# Substitutions in a nanobody against an ASCH domain-containing protein

The target was an ASCH domain-containing protein, or one domain of it. Its binding site combined a short helical stretch with neighbouring loops.

Target sequence: MIYKAISLKQPWANLVASGKKAIETRKWKTNYRGDLVICSSKKPDIHPAGYALCIAELYHIEPMKKNHERHACIKVYPGAYSWFLKNIRPISPIIPVKGQLGIFDLKL

Starting nanobody (VHH): QLQLVETGGGLVKPGGSLRLSCVVSGFDIRIYAMAWVRQAPGKELEWVSDIFSLFGEKYYADSVKGRFTISTDNAKNTLYLQMSSLKPEDTAVYYCARALRPRYGLYDYWGQGTQVTVSS

Computed backbone of the complex, before any changes:
């Protein structure tokens, strides 16, 4: 199957997979809504790096606000958009992948 | 403050069993690889087992497969090592550690260790 995917650096990817990080942040936005495979970047090399970890539903994007910081696990910064995630589903076992920039297609 | 505190070591006869515990404070053991590493007298550190509870991963050194079981109680933020069929060569100080890259020797926080002695 082919999925839409996005890469996060560790430990942020683990925080999404755990449910603690329910807001991803980026300086860009997309019209895409739906499932995203959350992948960990190869760098930093903090286990697991270079893996597909979970599937999250992207359901809303808006400019980042101060009150998003707890669920984003990061301080607000200029130009940030909050990407709201829900319905975290683990990938078990986790799968080695090659990540790409932006939203990319991933065959699992 | 990050703390890892091992307990449960002791003196046991060959063939016996022990359960080691590692109570962790300051971080969630679910989102990091957690390991047991041991050091026998006069020997280098030896990786024993690691677990990544978030992803359901468990791994064991060949020397302990089938005899040791690693587990967590995530509600208590506690890591365990159940040791069975103990042998004199299992005698060591056992450390609980947080691993950035388990089995590659990259551990950033350690407990103080607990002594396990297996002898007649």
């Amino acid at each position: 199957m082919i999925y839409k995917a996005i890469s996060l650096k560790q430990p942020w990817a683990n925080l999404v997979a755990s449910g603690k990080k329910a807001i991803e942040t980026r300086k860009w936005k997309t019209n895409y809504r739906g499932d995203l495979v959350i992948c960990s970047s190869k760098k930093p090399d903090i286990h697991p790096a270079g893996y597909a970890l979970c599937i999250a539903e992207l359901y809303h994007i808006e400019p980042m606000k101060k009150n998003h910081e707890r669920h984003a696990c990061i301080k607000v910064y200029p130009g940030a958009y909050s990407w709201f995630l829900k319905n975290i589903r683990p990938i078990s076992p986790i799968i080695p992948v090659k990540g790409q920039l932006g939203i990319f297609d991933l065959k699992l | 403050q990050l703390q890892l505190v091992e307990t449960g070591g002791g003196l046991v006869k060959p063939g016996g069993s022990l359960r080691l515990s590692c109570v962790v404070s300051g971080f969630d053991i679910r989102i990091y690889a957690m390991a047991w590493v041991r050091q026998a007298p006069g020997k280098e550190l030896e990786w024993v087992s690691d677990i990544f509870s978030l992803f359901g991963e468990k791994y064991y050194a060949d020397s302990v497969k089938g005899r040791f079981t690693i587990s967590t109680d995530n509600a208590k933020n506690t890591l365990y090592l159940q040791m069975s069929s103990l042998k004199p060569e299992d005698t060591a100080v056992y450390y609980c550690a947080r691993a950035l890259r388990p089995r590659y020797g990259l551990y950033d926080y350690w407990g103080q260790g607990t002594q396990v002695t297996v002898s007649s």

All structures were predicted, and each binding outcome was computed from them rather than measured. Numbering ran sequentially along each chain, without an antibody scheme.

In the starting model, the binder's CDR1 met the target's helix around Asn14, CDR3 met the target's loop from Asp45 to His47, and CDR2 bridged the two. Each variant was made from and compared with the best design so far, called the reference.

## The helix and the adjoining loop

Variant 1 changed isoleucine 31 to tryptophan in CDR1 and lost to the reference on predicted affinity. Ile31 had rested against target Leu15 and hydrogen bonded through its backbone to target Asn14. The variant could not be placed reliably, perhaps because the indole was too large to lie against the helix.

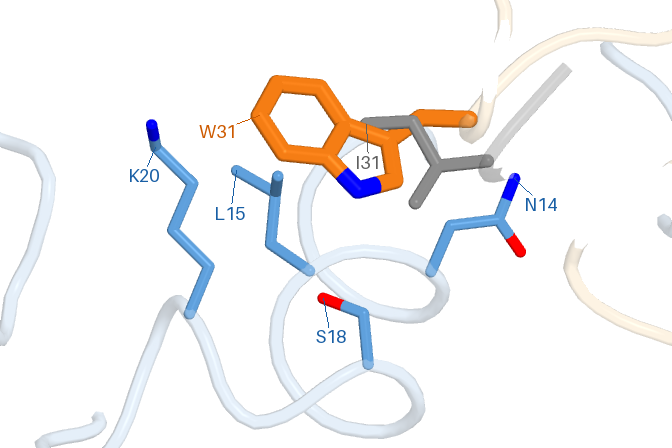
Isoleucine 31 to tryptophan, with the old side chain gray, the new one orange, and target Asn14, Leu15, Ser18 and Lys20 blue. Here and below, any dashes link polar atoms that lie close in one sampled model; the description keeps to bonds found in a majority of the models.

Variant 2, with isoleucine 31 to phenylalanine and arginine 101 to histidine, was predicted to be a weaker binder than the reference. Arg101 in CDR3 had lain against target Asp45 in a salt bridge, which a shorter, mostly neutral histidine would struggle to keep. The new pose was uncertain, and the loss could not be assigned to either substitution.

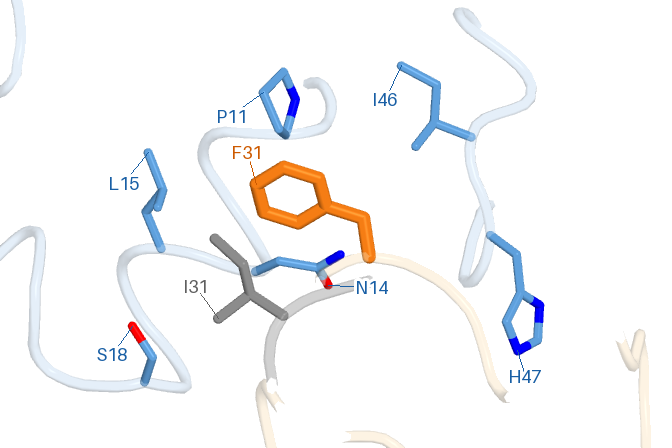
Isoleucine 31 to phenylalanine, with target Pro11, Asn14, Leu15, Ser18, Ile46 and His47.

Variant 3 took leucine 54 to methionine in CDR2, and the result was modelled to bind about as tightly as the reference. Both side chains touched Asn14, Ala17 and Ser18 on the target's helix, suggesting that a flexible hydrophobic residue of similar size served equally well. Leu54 was retained.

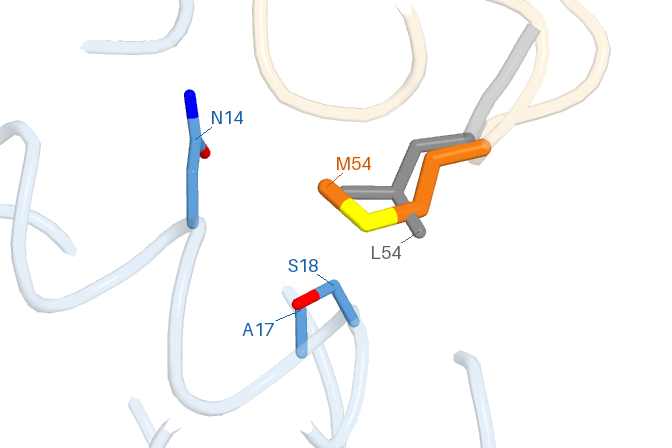
Leucine 54 to methionine, with target Asn14, Ala17 and Ser18.

In variant 4, isoleucine 31 to tyrosine was a step backward in computed binding. No dependable pose emerged to show what became of the contacts with target Asn14 and Leu15. As with tryptophan, a broad ring seemed a poor replacement for a compact aliphatic side chain.

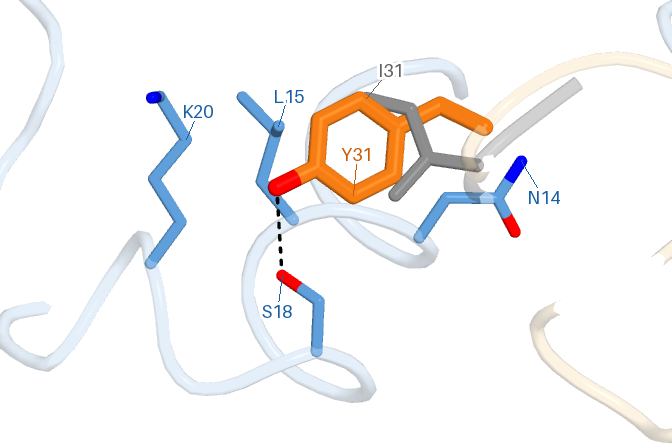
Isoleucine 31 to tyrosine, with target Asn14, Leu15, Ser18 and Lys20.

Variant 5 combined phenylalanine 52 to tyrosine with leucine 100 to aspartate and fell below the reference in predicted affinity. Phe52 in CDR2 had leaned on target His47 and Pro48. Leu100 in CDR3 had covered target Ile46 and shared a backbone-to-backbone hydrogen bond with target His47. A carboxylate beside nonpolar Ile46 was plausibly costly, but the pose was unresolved and the two effects were mixed.

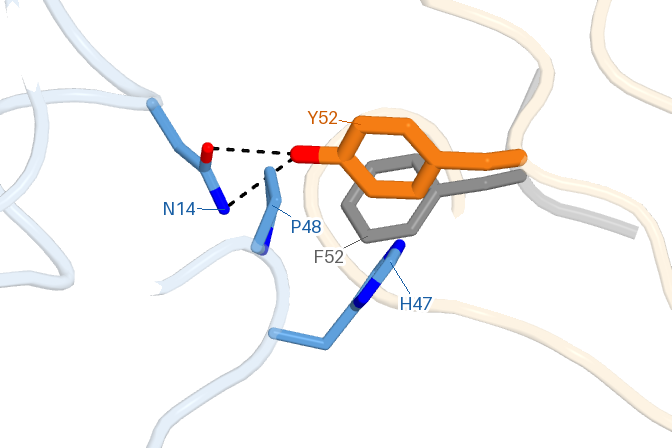
Phenylalanine 52 to tyrosine in the double variant, with target Asn14, His47 and Pro48.

Variant 6, phenylalanine 52 to tyrosine alone, was also expected to bind more weakly than the reference. An added hydroxyl was thus enough for a loss. It may have crowded target His47 and Pro48 or been buried without a partner, though the model was too uncertain to tell.

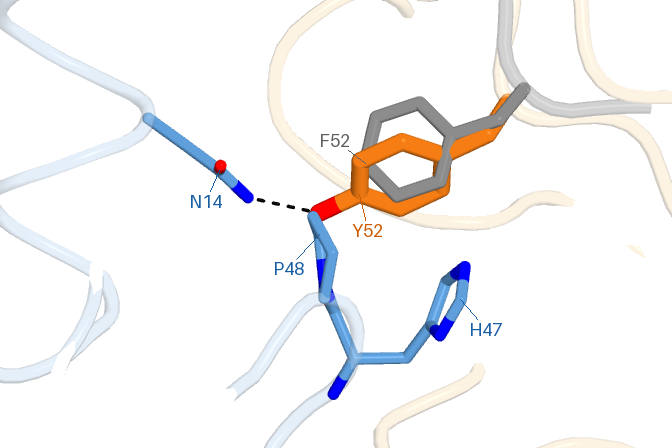
Phenylalanine 52 to tyrosine alone, with target Asn14, His47 and Pro48.

## CDR3 and its partner loops

Variant 7 changed tyrosine 104 to proline in CDR3, giving a binder predicted to hold the target more tightly than the reference. Neither residue touched the target consistently, and binder Arg101 lost its packing against target Asp45 while keeping the salt bridge. The contacts did not explain the gain, although proline may have stiffened the loop in a useful shape. This variant became the reference.

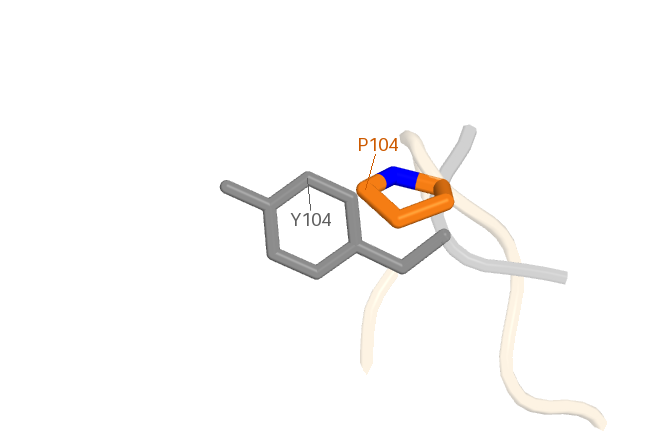
Tyrosine 104 to proline, with no target residue near enough to draw.

In variant 8, glutamate 57 to aspartate with arginine 101 to tyrosine was a large step backward in modelled binding. Glu57 in CDR2 had hydrogen bonded to target His47, and Arg101 had paired with target Asp45. The shorter aspartate might not have reached, and tyrosine carried no positive charge, but no reliable pose was available to check either explanation.

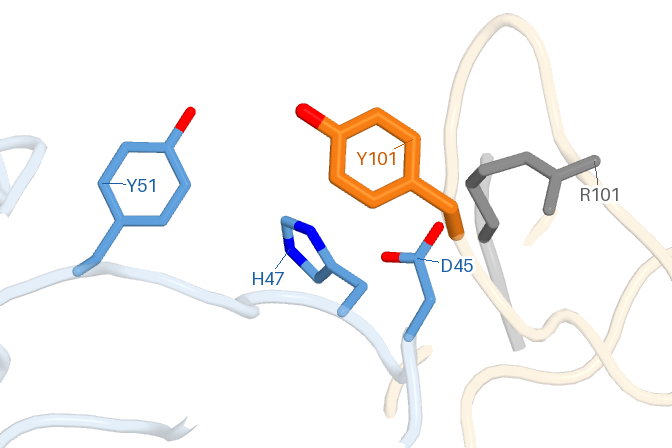
Arginine 101 to tyrosine, with target Asp45, His47 and Tyr51.

Variant 9, isoleucine 31 to alanine, lost heavily to the reference on predicted affinity. In this reference, Ile31 had nestled against target Asn14 and Leu15 besides making its backbone hydrogen bond. The variant found no trustworthy placement, and a methyl group probably left too much space unfilled. With the aromatic results, this suggested a need for a close fit in size and shape.

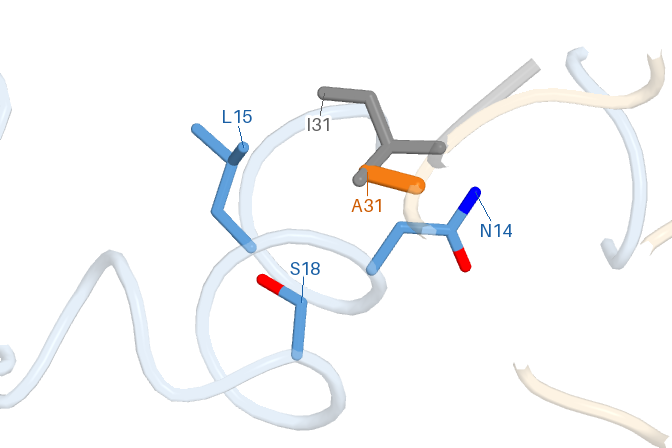
Isoleucine 31 to alanine, with target Asn14, Leu15 and Ser18.

Variant 10, carrying leucine 54 to phenylalanine and arginine 101 to tyrosine, was computed to be a far weaker binder than the reference. Its binding geometry was uncertain. The ring at 54 may have fitted poorly against target Asn14, Ala17 and Ser18, but the charge facing target Asp45 was also gone, so neither substitution could be blamed alone.

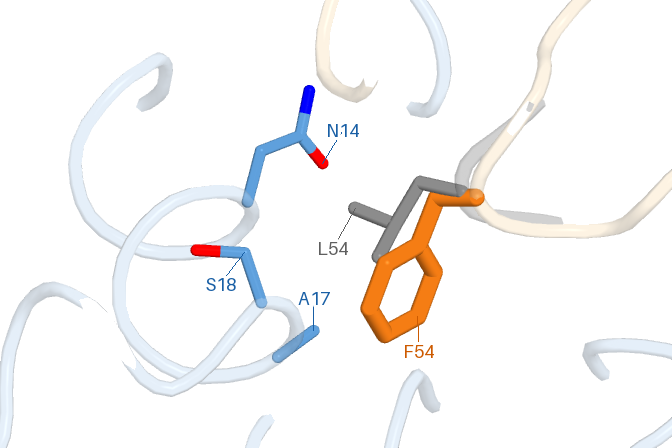
Leucine 54 to phenylalanine, laid onto the earlier design's pose, with target Asn14, Ala17 and Ser18.

## The hydrophobic face of CDR2

Variant 11 paired phenylalanine 55 to leucine with arginine 101 to lysine, and was predicted to bind more tightly than the reference. Phe55 had touched target Asn14, Ala17, Pro48, Leu53 and Ile94, whereas Leu55 kept only Ile94. Lys101 preserved the salt bridge to target Asp45 and also packed against it. Leucine may have fitted more comfortably, or lysine may have met the acid better, but neither was tested alone. Both were carried forward with Pro104 as the new reference.

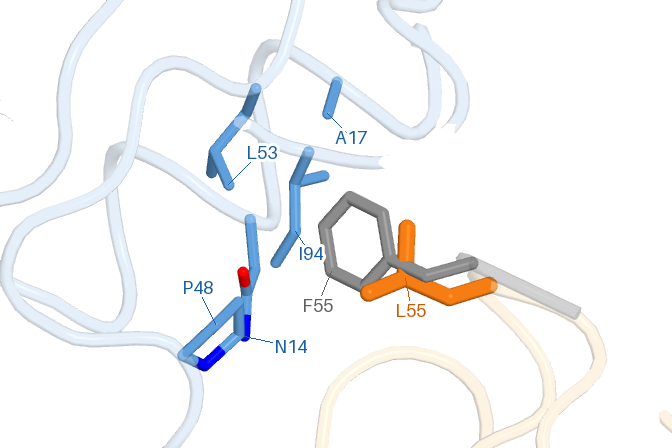
Phenylalanine 55 to leucine, with target Asn14, Ala17, Pro48, Leu53 and Ile94.

In variant 12, leucine 55 to valine was a major setback for predicted binding. Valine only grazed target Ile94, which both leucine and phenylalanine had reached, so it was probably too short. Elsewhere, binder Asp28 gained packing against target Lys20, while binder Arg30 came near that same lysine, a potentially repulsive pairing.

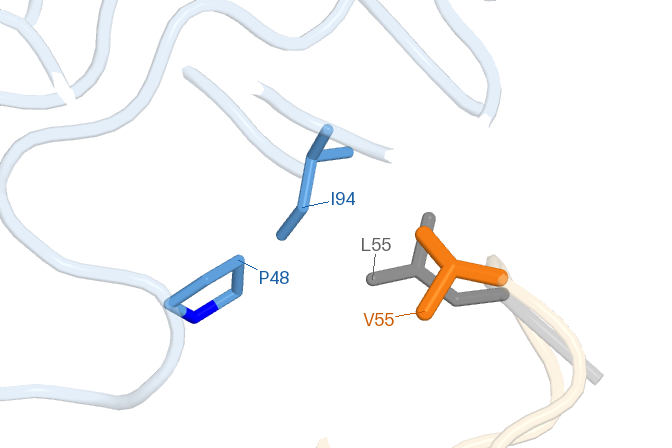
Leucine 55 to valine, with target Pro48 and Ile94.

Variant 13, phenylalanine 52 to glutamine, trailed the reference in computed affinity. The ring's packing against target His47 and Pro48 gave way to glancing contact with those residues and target Asn14. Binder Leu55 picked up contacts with His47 and Pro48, apparently without making up for the lost aromatic surface.

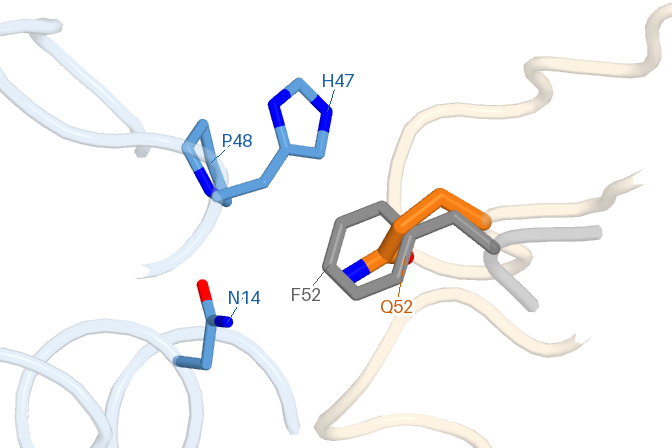
Phenylalanine 52 to glutamine, with target Asn14, His47 and Pro48.

Variant 14, phenylalanine 52 to glycine, was modelled as a much weaker binder than the reference. No side chain remained to cover target His47 and Pro48, and the complex could not be predicted with confidence. Lost packing and a more flexible CDR2 were both plausible causes.

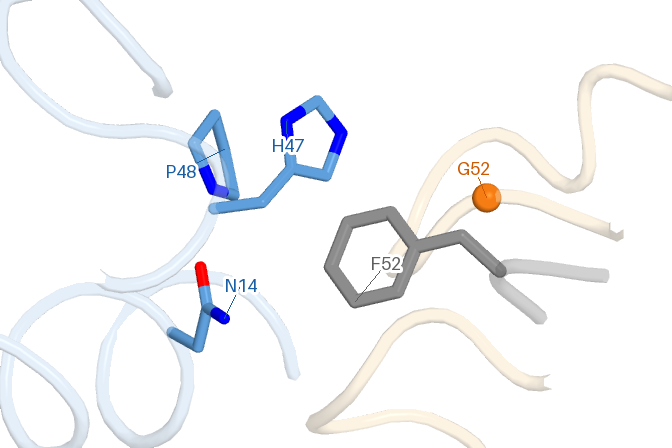
Phenylalanine 52 to glycine, with target Asn14, His47 and Pro48.

## CDR1 and the flank of CDR3

Variant 15 put isoleucine 31 to tyrosine into the current reference, and the result was expected to bind far more loosely. Isoleucine's contacts with target Asn14 and Leu15 were replaced by an ill-defined pose. The substitutions accepted elsewhere had evidently not made a ring tolerable here.

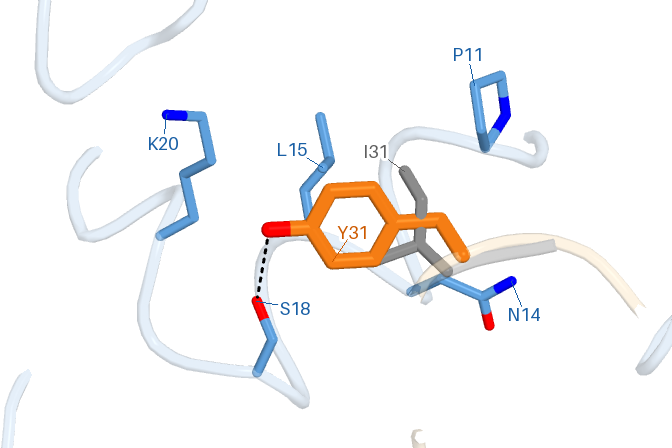
Isoleucine 31 to tyrosine, with target Pro11, Asn14, Leu15, Ser18 and Lys20.

In variant 16, leucine 106 to lysine in CDR3 improved on the reference in predicted binding. Neither residue made a lasting contact with the target, so the contacts offered no explanation. A charged side chain may have suited the loop's surroundings better. The substitution was kept.

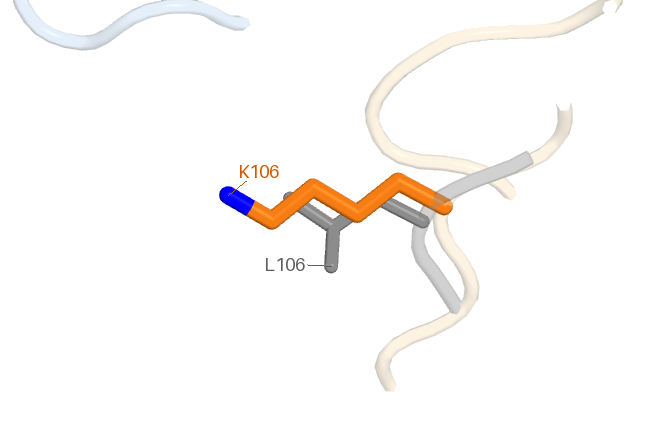
Leucine 106 to lysine, with no target residue near enough to draw.

## The whole interface

Variant 16 was the best design overall, with a confidently modelled interface and far better predicted binding than the start. It carried phenylalanine 55 to leucine, arginine 101 to lysine, tyrosine 104 to proline and leucine 106 to lysine.

Final sequence: QLQLVETGGGLVKPGGSLRLSCVVSGFDIRIYAMAWVRQAPGKELEWVSDIFSLLGEKYYADSVKGRFTISTDNAKNTLYLQMSSLKPEDTAVYYCARALKPRPGKYDYWGQGTQVTVSS

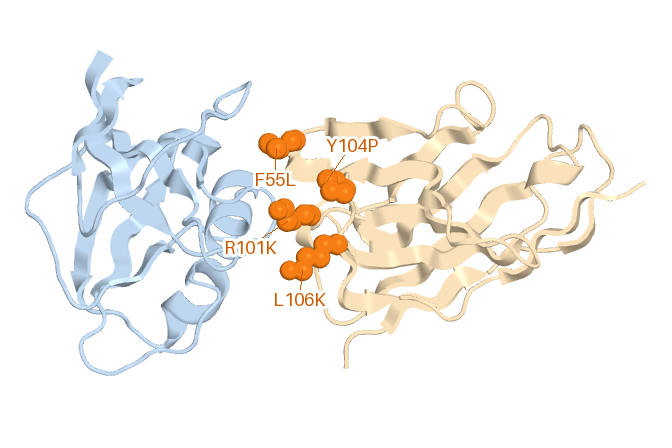
The final complex, with the target pale blue, the binder pale orange and side chains that differ from the start as orange spheres.

The predictions favored closely fitted hydrophobic side chains on the binder: isoleucine at 31 against target Asn14 and Leu15, phenylalanine at 52 over target His47 and Pro48, leucine or methionine at 54 on the helix, and leucine at 55 reaching target Ile94. Binder Tyr32, Leu100 and Pro102 added packing against the target's loops.

Around these, the favored design paired binder Asp28 with target Lys20, binder Glu57 with target His47, and binder Lys101 with target Asp45. None of these pairings was tested in isolation, although every variant that removed the positive charge at 101 fared worse. Away from direct contact, the predictions preferred proline at 104 and lysine at 106.

They disfavored aromatic rings or alanine at 31, valine at 55, and either adding a hydroxyl to the ring at 52 or removing that ring.